# Mutating a helical minibinder against an anti-sigma factor antagonist

Target, an anti-sigma factor antagonist from Desulfovibrionales (possibly one domain of it): MQIDVSQIQDIVVIKPSGSMDATTTNIFVNACQESLDAGAVKILIDLAGIEYMSSAGLRGILTLLKGSRAKKVPVAFCNLQPMVSEVFKISGFTAMMPIYDTAEAALAKL

Starting minibinder, 89 residues: GGGHMSEELRELIRKASRFLYRLALEIGKTDREAGRKIYEAVEDLLERAEEEGSEEVREEIAELIIAAMEPYEAAIAKKKRKKKKKKKQ

Here is the predicted structure of the unmutated complex.
Amino acid sequence: MQIDVSQIQDIVVIKPSGSMDATTTNIFVNACQESLDAGAVKILIDLAGIEYMSSAGLRGILTLLKGSRAKKVPVAFCNLQPMVSEVFKISGFTAMMPIYDTAEAALAKL
Amino acid sequence: GGGHMSEELRELIRKASRFLYRLALEIGKTDREAGRKIYEAVEDLLERAEEEGSEEVREEIAELIIAAMEPYEAAIAKKKRKKKKKKKQ
């Protein structure tokens, strides 16, 4: 798994690529936690590079949401592929956080 | 409408519980106790949902779905292995 971290204005953009499963989720969670610890004030997770997300991946997302909520840092997601989108919907994540079709749409709203 | 709980949260609980009952049934085909444990956890959540805050309920739903997906993923993998082994030389 590769993770690209960038910043656009006051938004930290975290873009993981590959599968989010039991062997890779810690890399993603650590990147997110590092951004929160460094004082990120807004975070966008770009999931365009994630085709598959296991139960471990979903736990990583929940860990991020709990950490961002504790620090009152808004988090949004974008570019969900169909499998990931369906799992987010069923898991209730769509009611817990903003999800956008594109990074451009997310950046305009954050 | 009326009630203590928002309409959005009620709908989430309905959708999530239906999905979880389906997972419990599927898991139970290969691991009866694991399926039963998931079913009982859903029943427990439904009993307590009116007493908990909306944020706690949403988190519990997510936690339960994640916990159910682990044995479901294992059950699916076992089915695929069994199918391949039984079918061919």
């Amino acid at each position: 798994m590769q993770i690209d971290v960038s910043q656009i204005q006051d938004i930290v953009v975290i873009k993981p690529s590959g599968s989010m499963d039991a062997t890779t989720t810690n890399i993603f969670v650590n990147a997110c936690q590092e951004s929160l610890d460094a004082g990120a004030v807004k975070i966008l997770i770009d999931l365009a590079g994630i085709e598959y997300m296991s139960s471990a991946g979903l736990r990583g997302i929940l860990t991020l949401l709990k950490g961002s909520r504790a620090k009152k840092v808004p988090v949004a997601f974008c570019n969900l592929q169909p499998m990931v989108s369906e799992v987010f919907k069923i898991s209730g994540f769509t009611a817990m956080m903003p999800i956008y079709d594109t990074a451009e749409a997310a950046l305009a709203k954050l | 409408g009326g009630g203590h709980m928002s309409e959005e949260l009620r709908e989430l609980i309905r959708k999530a519980s239906r999905f979880l009952y389906r997972l419990a049934l599927e898991i139970g085909k290969t691991d009866r106790e694991a399926g039963r444990k998931i079913y009982e956890a859903v029943e427990d959540l439904l009993e307590r949902a009116e007493e908990e805050g909306s944020e706690e309920v949403r988190e519990e739903i997510a936690e339960l779905i994640i916990a159910a997906m682990e044995p479901y993923e294992a059950a699916i993998a076992k089915k695929k292995r069994k199918k391949k082994k039984k079918k061919k030389q």

The site lay mostly on target helices. One stretch carried Ser55, the nonpolar Leu58, Leu62 and Leu65, and the basic Arg59, Lys66 and Arg69. Another included Val87, Ile90, Ser91, the loop residue Gly92, Phe93 and Met96.

All structures and outcomes were computed, and none was confirmed by experiment. Each trial mutated the template, meaning the best design up to that point. The starting design could not be placed reliably on the target.

## Trial 1: Glu63→Gln and Ala67→Pro

The predicted effect of this pair on affinity was detrimental. Both positions lay in binder helix 3, and neither design had a dependable pose, so contacts offered no explanation. Proline lacks the backbone NH that a helix uses for hydrogen bonding and may have disturbed the fold, but its effect was not separated from the loss of charge at position 63. The pair was dropped.

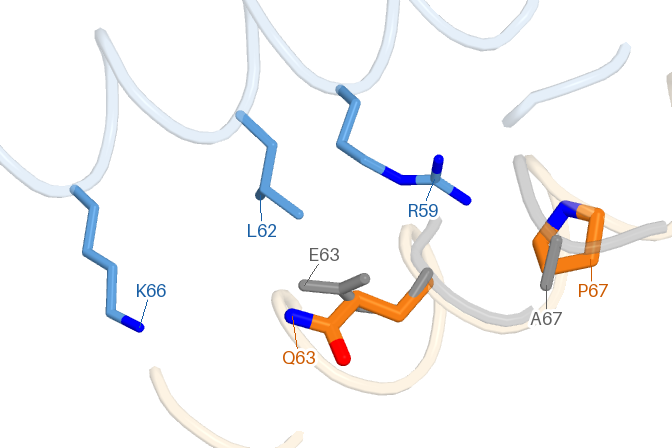
Glu63→Gln and Ala67→Pro, with old side chains in gray, new ones in orange, and target Arg59, Leu62 and Lys66 in blue. These views use one predicted model apiece and draw its polar contacts as dashes; a bond that most other predictions lack is treated as absent in the text.

## Trial 2: Glu70→Ala

Against the template, Glu70→Ala was predicted to roughly tie on binding. Removing this acidic side chain from helix 3 left the binder's placement uncertain, and the template stood.

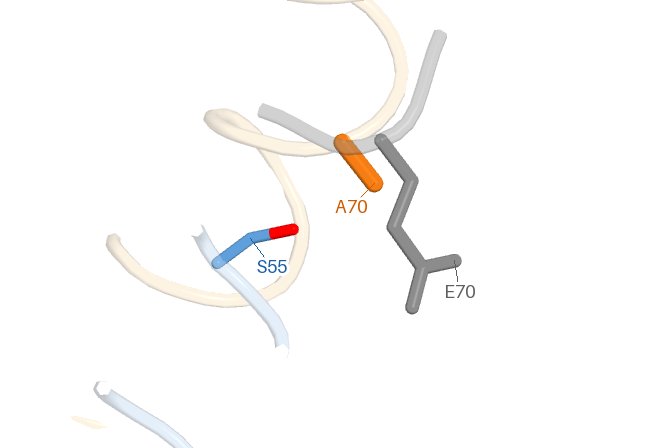
Glu70→Ala, with target Ser55.

## Trial 3: Ala62→Val

With Ala62→Val present, the binder's hold on the target was expected to stay about the same. Valine added a little nonpolar bulk to helix 3 without settling the pose, and it was not kept.

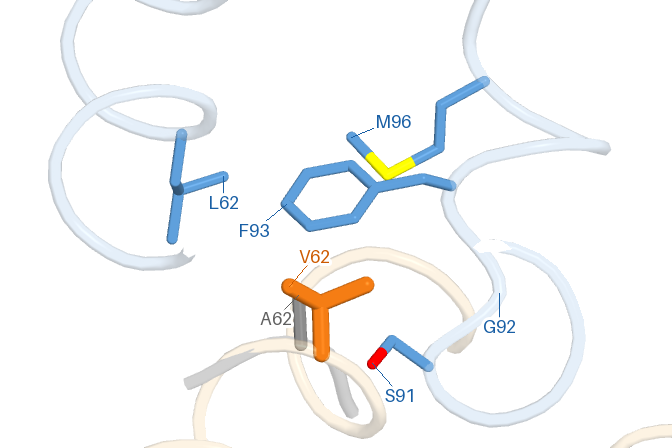
Ala62→Val, with target Leu62, Ser91, Gly92, Phe93 and Met96.

## Trial 4: Phe19→His

Of the template and the Phe19→His variant, neither was predicted to be the better binder. A smaller, more polar ring in helix 1 still gave no trustworthy contacts to compare. Phenylalanine stayed.

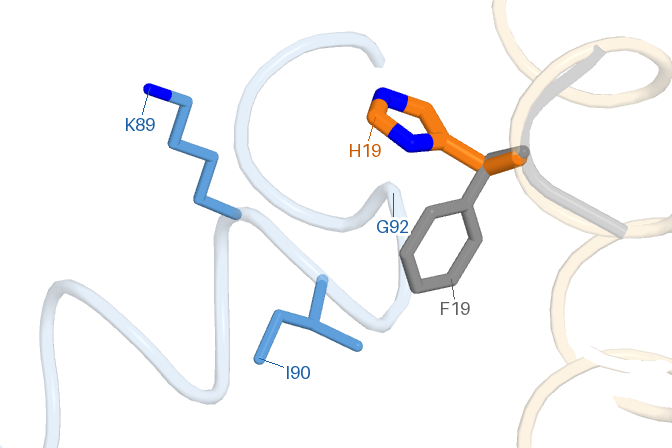
Phe19→His, with the old binder laid onto the new pose beside target Lys89, Ile90 and Gly92.

## Trial 5: Lys84→Ala

No appreciable effect on affinity was expected from Lys84→Ala. It removed a charge from the lysine-rich end of helix 3, the docking remained unresolved, and the mutation was left behind.

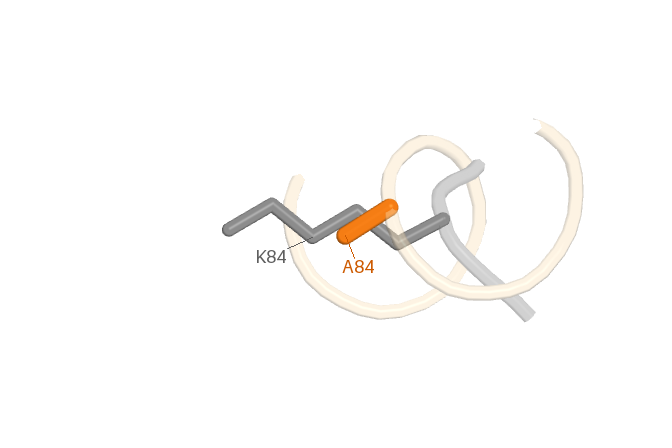
Lys84→Ala, with the old binder laid onto the new pose and no target residue near enough to draw.

## Trial 6: Ala67→Gln

Ala67→Gln came out about level with the template on modelled binding. Glutamine, unlike the earlier proline, generally fits well in a helix, which may be why it was tolerated. No reliable pose emerged, and the template was unchanged.

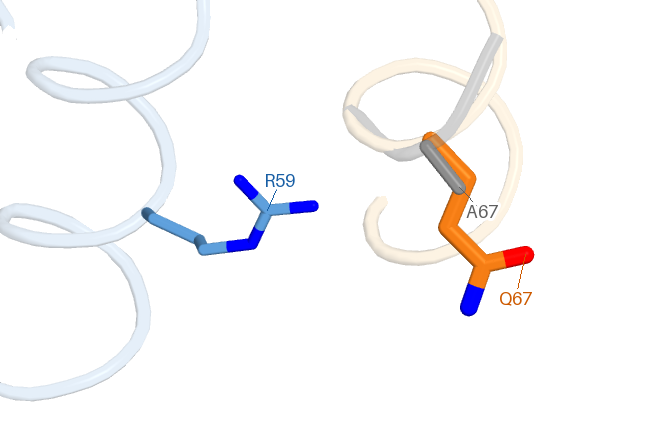
Ala67→Gln, with target Arg59.

## Trial 7: Ile66→Tyr

With Ile66→Tyr in place, the binder's hold was predicted to loosen. A branched aliphatic side chain in helix 3 became a larger ring with a hydroxyl. The ring may have fitted poorly, although both poses were too uncertain to show this. Isoleucine was retained.

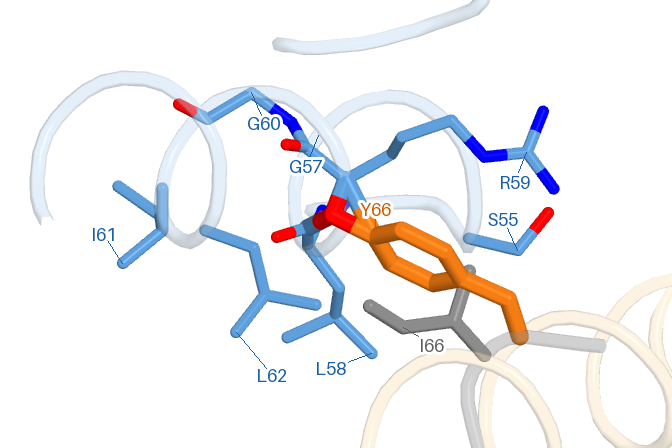
Ile66→Tyr, with target residues including Ser55, Leu58, Arg59 and Leu62.

## Trial 8: Ala16→Val and Glu55→Gln

Of the template and this double variant, the better predicted binder was the template. The mutations added bulk to helix 1 and removed a charge from helix 3. Neither was tested alone, and there were no dependable contacts to explain the loss. Both were discarded.

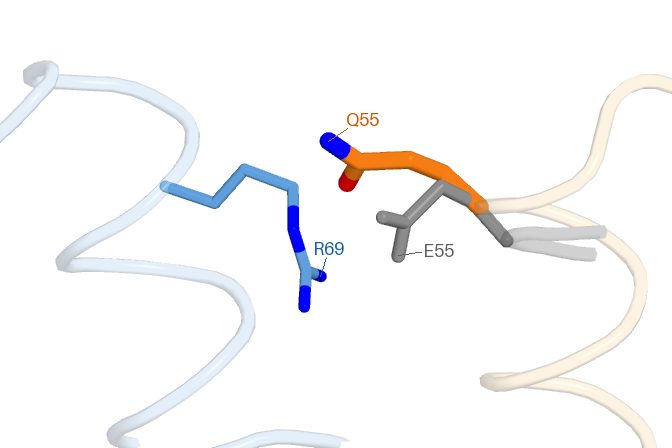
Glu55→Gln, with target Arg69.

## Trial 9: Ala16→Ser and Ile65→Val

The computed effect of this pair on affinity was strongly beneficial. The binder, previously unplaced, now took a well-defined position. In helix 1, its Ser16 hydrogen-bonded to the backbone of target Ile90, while Val65 in helix 3 rested against that same residue.

A small hydroxyl can satisfy an exposed backbone group at close range, and the shorter valine may have made room for the approach. The trial did not show which mattered more. The double variant became the template.

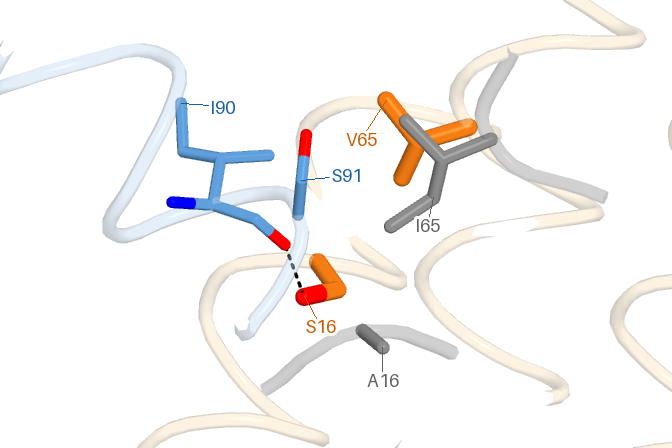
Ile65→Val and Ala16→Ser, with target Ile90 and Ser91.

## Trial 10: Gly1→Ser, Gly53→Thr, Ala62→Ile and Glu70→Ala

Against the template, this set was predicted to win on binding. Binder loop positions 1 and 53 made no lasting contact with the target before or after. Binder Ala62 had formed a backbone-to-backbone hydrogen bond with target Ser91, whereas Ile62 nestled against target Leu62, Phe93 and Met96.

Binder Glu70 had formed a salt bridge with target Arg59, but Ala70 only grazed target Ser55. Binder Val65 also lost its contact with target Ile90. Covering the nonpolar patch with isoleucine plausibly outweighed these losses, though that mutation was not isolated. The earlier ties for Ala62→Val and Glu70→Ala came from a binder without a settled pose, so they were weak guides here. All four mutations were carried forward.

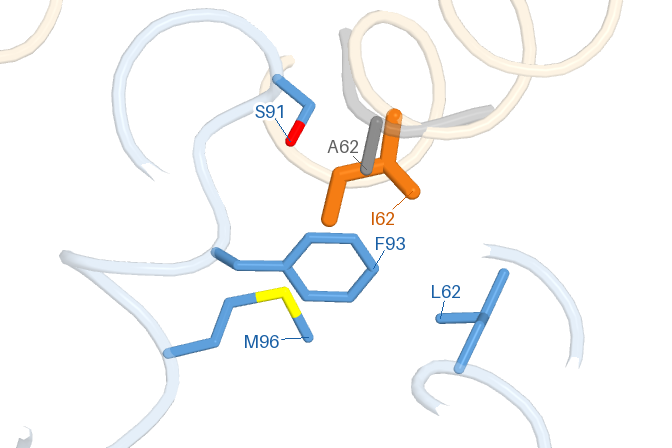
Ala62→Ile, with target Leu62, Ser91, Phe93 and Met96.

## Trial 11: Pro71→Ala

Provided Pro71→Ala was present, the binder's hold was expected to tighten. Neither side chain made a steady contact with the target. Nearby, binder Met69 replaced binder Glu73 against target Ser54. The benefit was therefore probably indirect: removing proline may have let helix 3 run more regularly and present its side chains differently. Ala71 joined the template.

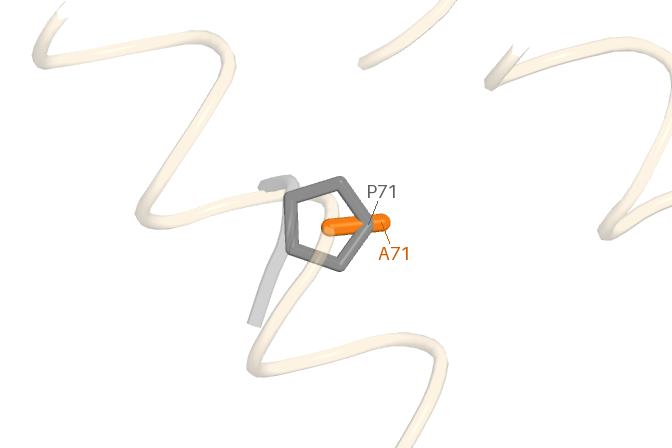
Pro71→Ala, with no target residue near enough to draw.

## Trial 12: Phe19→Leu, Glu59→Ala, Glu63→Asn and Val65→Ile

Between the template and this variant, the better modelled binder was the template, by a wide margin. Binder Leu19 still lay against target Ile90, and binder Ile65 met target Ser91 as valine had. Binder Ile66 even gained a contact with target Leu62.

However, the salt bridges from binder Glu59 to target Lys66 and from binder Glu63 to target Arg59 disappeared, and the short, neutral replacements made no steady contacts. Leaving those basic residues without partners seemed the likeliest cause, although the other mutations could have contributed. The set was rejected.

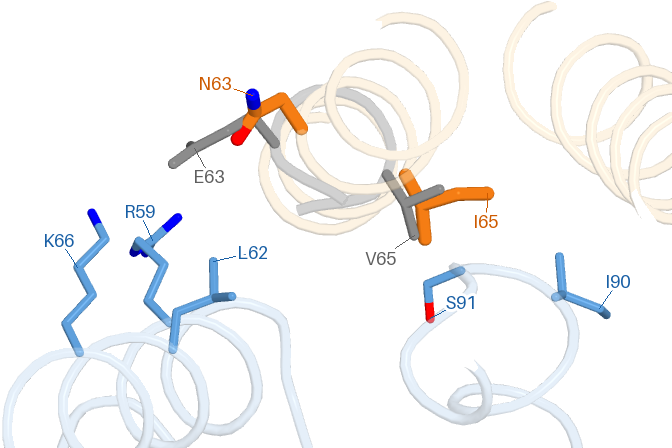
Val65→Ile and Glu63→Asn, with target Arg59, Leu62, Lys66, Ile90 and Ser91.

## Trial 13: Ile66→Trp

The predicted effect of Ile66→Trp on affinity was severely detrimental. Binder Ile66 had sat against target Leu58 and Arg59, and with tryptophan the complex could no longer be placed reliably. Together with the earlier loss for tyrosine, this suggested a space suited to an aliphatic side chain and too tight for a large ring. Ile66 stayed.

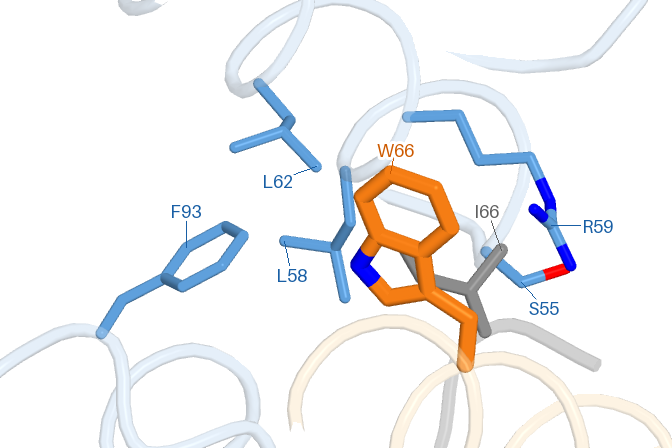
Ile66→Trp, with target Ser55, Leu58, Arg59, Leu62 and Phe93.

## Trial 14: Glu59→Tyr

Glu59→Tyr beat the template on computed binding. The salt bridge to target Lys66 was lost, but the tyrosine lay against target Leu62, Leu65, Lys66 and Met96 and hydrogen-bonded to target Arg69. Binder Arg58 took over from Ile62 against target Met96, binder Ile66 gained target Leu62, and binder Ile61 lost target Ser91.

Tyrosine probably suited this mixed surface because its ring could cover nonpolar side chains, including the hydrocarbon part of lysine, while its hydroxyl found a polar partner. Position 59 thus appeared able to give up its charge if the replacement supplied other contacts, which alanine had not. The variant became the template.

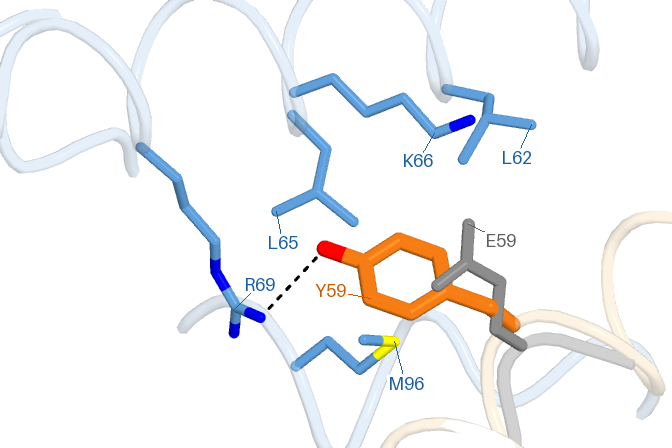
Glu59→Tyr, with target Leu62, Leu65, Lys66, Arg69 and Met96.

## Trial 15: Leu12→Tyr, Lys15→Tyr, Glu63→Phe and Val65→His

With these mutations present, the binder's hold was predicted to loosen greatly. Binder Tyr12 kept leucine's contact with target Gly92 and added hydrogen bonds to the target backbone at Ile90, Ser91 and Gly92. Binder position 15 only brushed target Ile90 in either form. Binder His65 kept the Ser91 contact, leaned on Ile90 and hydrogen-bonded to its backbone. Binder Ile62 and Met69 also reached target Gly92 and Val87, respectively.

Against those gains, binder Phe63 offered no steady contact in place of the salt bridge to target Arg59, and binder Ser16 lost its hydrogen bond to target Ile90, perhaps displaced by bulkier neighbors. These losses may have outweighed the added contacts, but no single mutation could be blamed. None was kept.

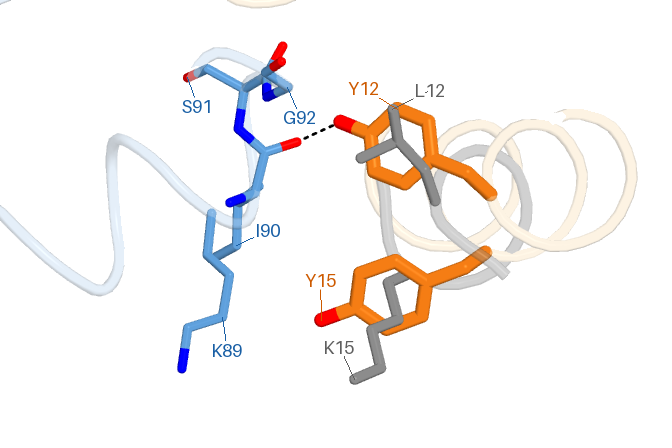
Leu12→Tyr and Lys15→Tyr, with target Lys89, Ile90, Ser91 and Gly92.

## Trial 16: Leu12→His

Of the template and the Leu12→His variant, neither was the clearly better binder in the prediction. Histidine preserved the contact with target Gly92 and added target Ile90, while binder Ile62 gained target Ser91. The extra contacts apparently contributed little, and Leu12 stayed.

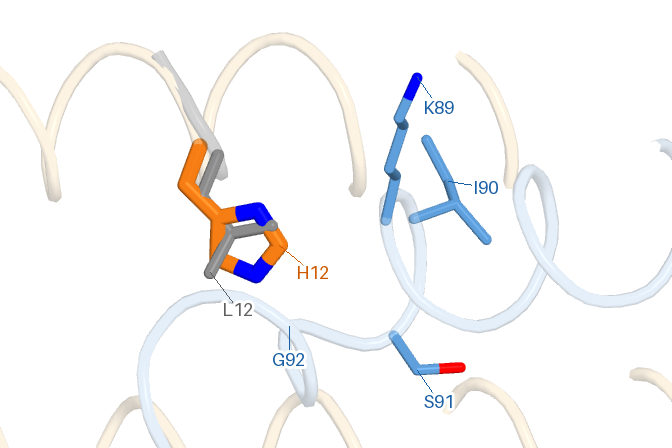
Leu12→His, with target Lys89, Ile90, Ser91 and Gly92.

## The resulting design

The best design overall came from trial 14: SGGHMSEELRELIRKSSRFLYRLALEIGKTDREAGRKIYEAVEDLLERAEEETSEEVRYEIIELVIAAMAAYEAAIAKKKRKKKKKKKQ

It carried Gly1→Ser, Ala16→Ser, Gly53→Thr, Glu59→Tyr, Ala62→Ile, Ile65→Val, Glu70→Ala and Pro71→Ala. Its interface was modelled with confidence, and its predicted binding was far better than that of the starting design.

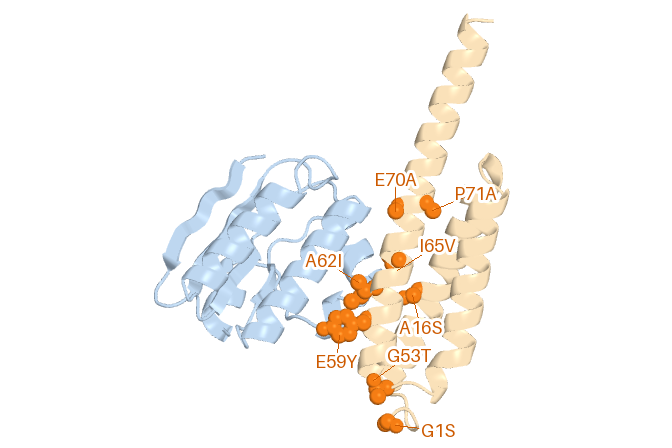
The whole final complex, with the target in pale blue, the binder in pale orange, and side chains that differ from the start as orange spheres.

## What the predictions favored

Binder helix 3 carried most of the interface. The predictions favored a ring with a polar tip at Tyr59, and branched aliphatic side chains at Ile62 and Ile66 to cover target Leu58, Leu62 and Phe93. Acidic residues flanked this core, with binder Glu55 and Glu63 pairing with target Arg69 and Arg59. Binder Arg58, Met69 and Glu73 extended the interface but were never varied.

Around target Ile90 to Gly92, the favored combination was compact: binder Ser16 bonding to the backbone and Val65 alongside, with nonpolar Leu12 and Phe19 nearby. Histidine served about equally well at position 12, and alanine was preferred to proline at 71.

The predictions argued most directly against large aromatic residues at binder position 66. On the weaker evidence of combined mutations, they also discouraged replacing Glu63, enlarging Val65 or sacrificing the Ser16 hydrogen bond, even in exchange for new contacts elsewhere.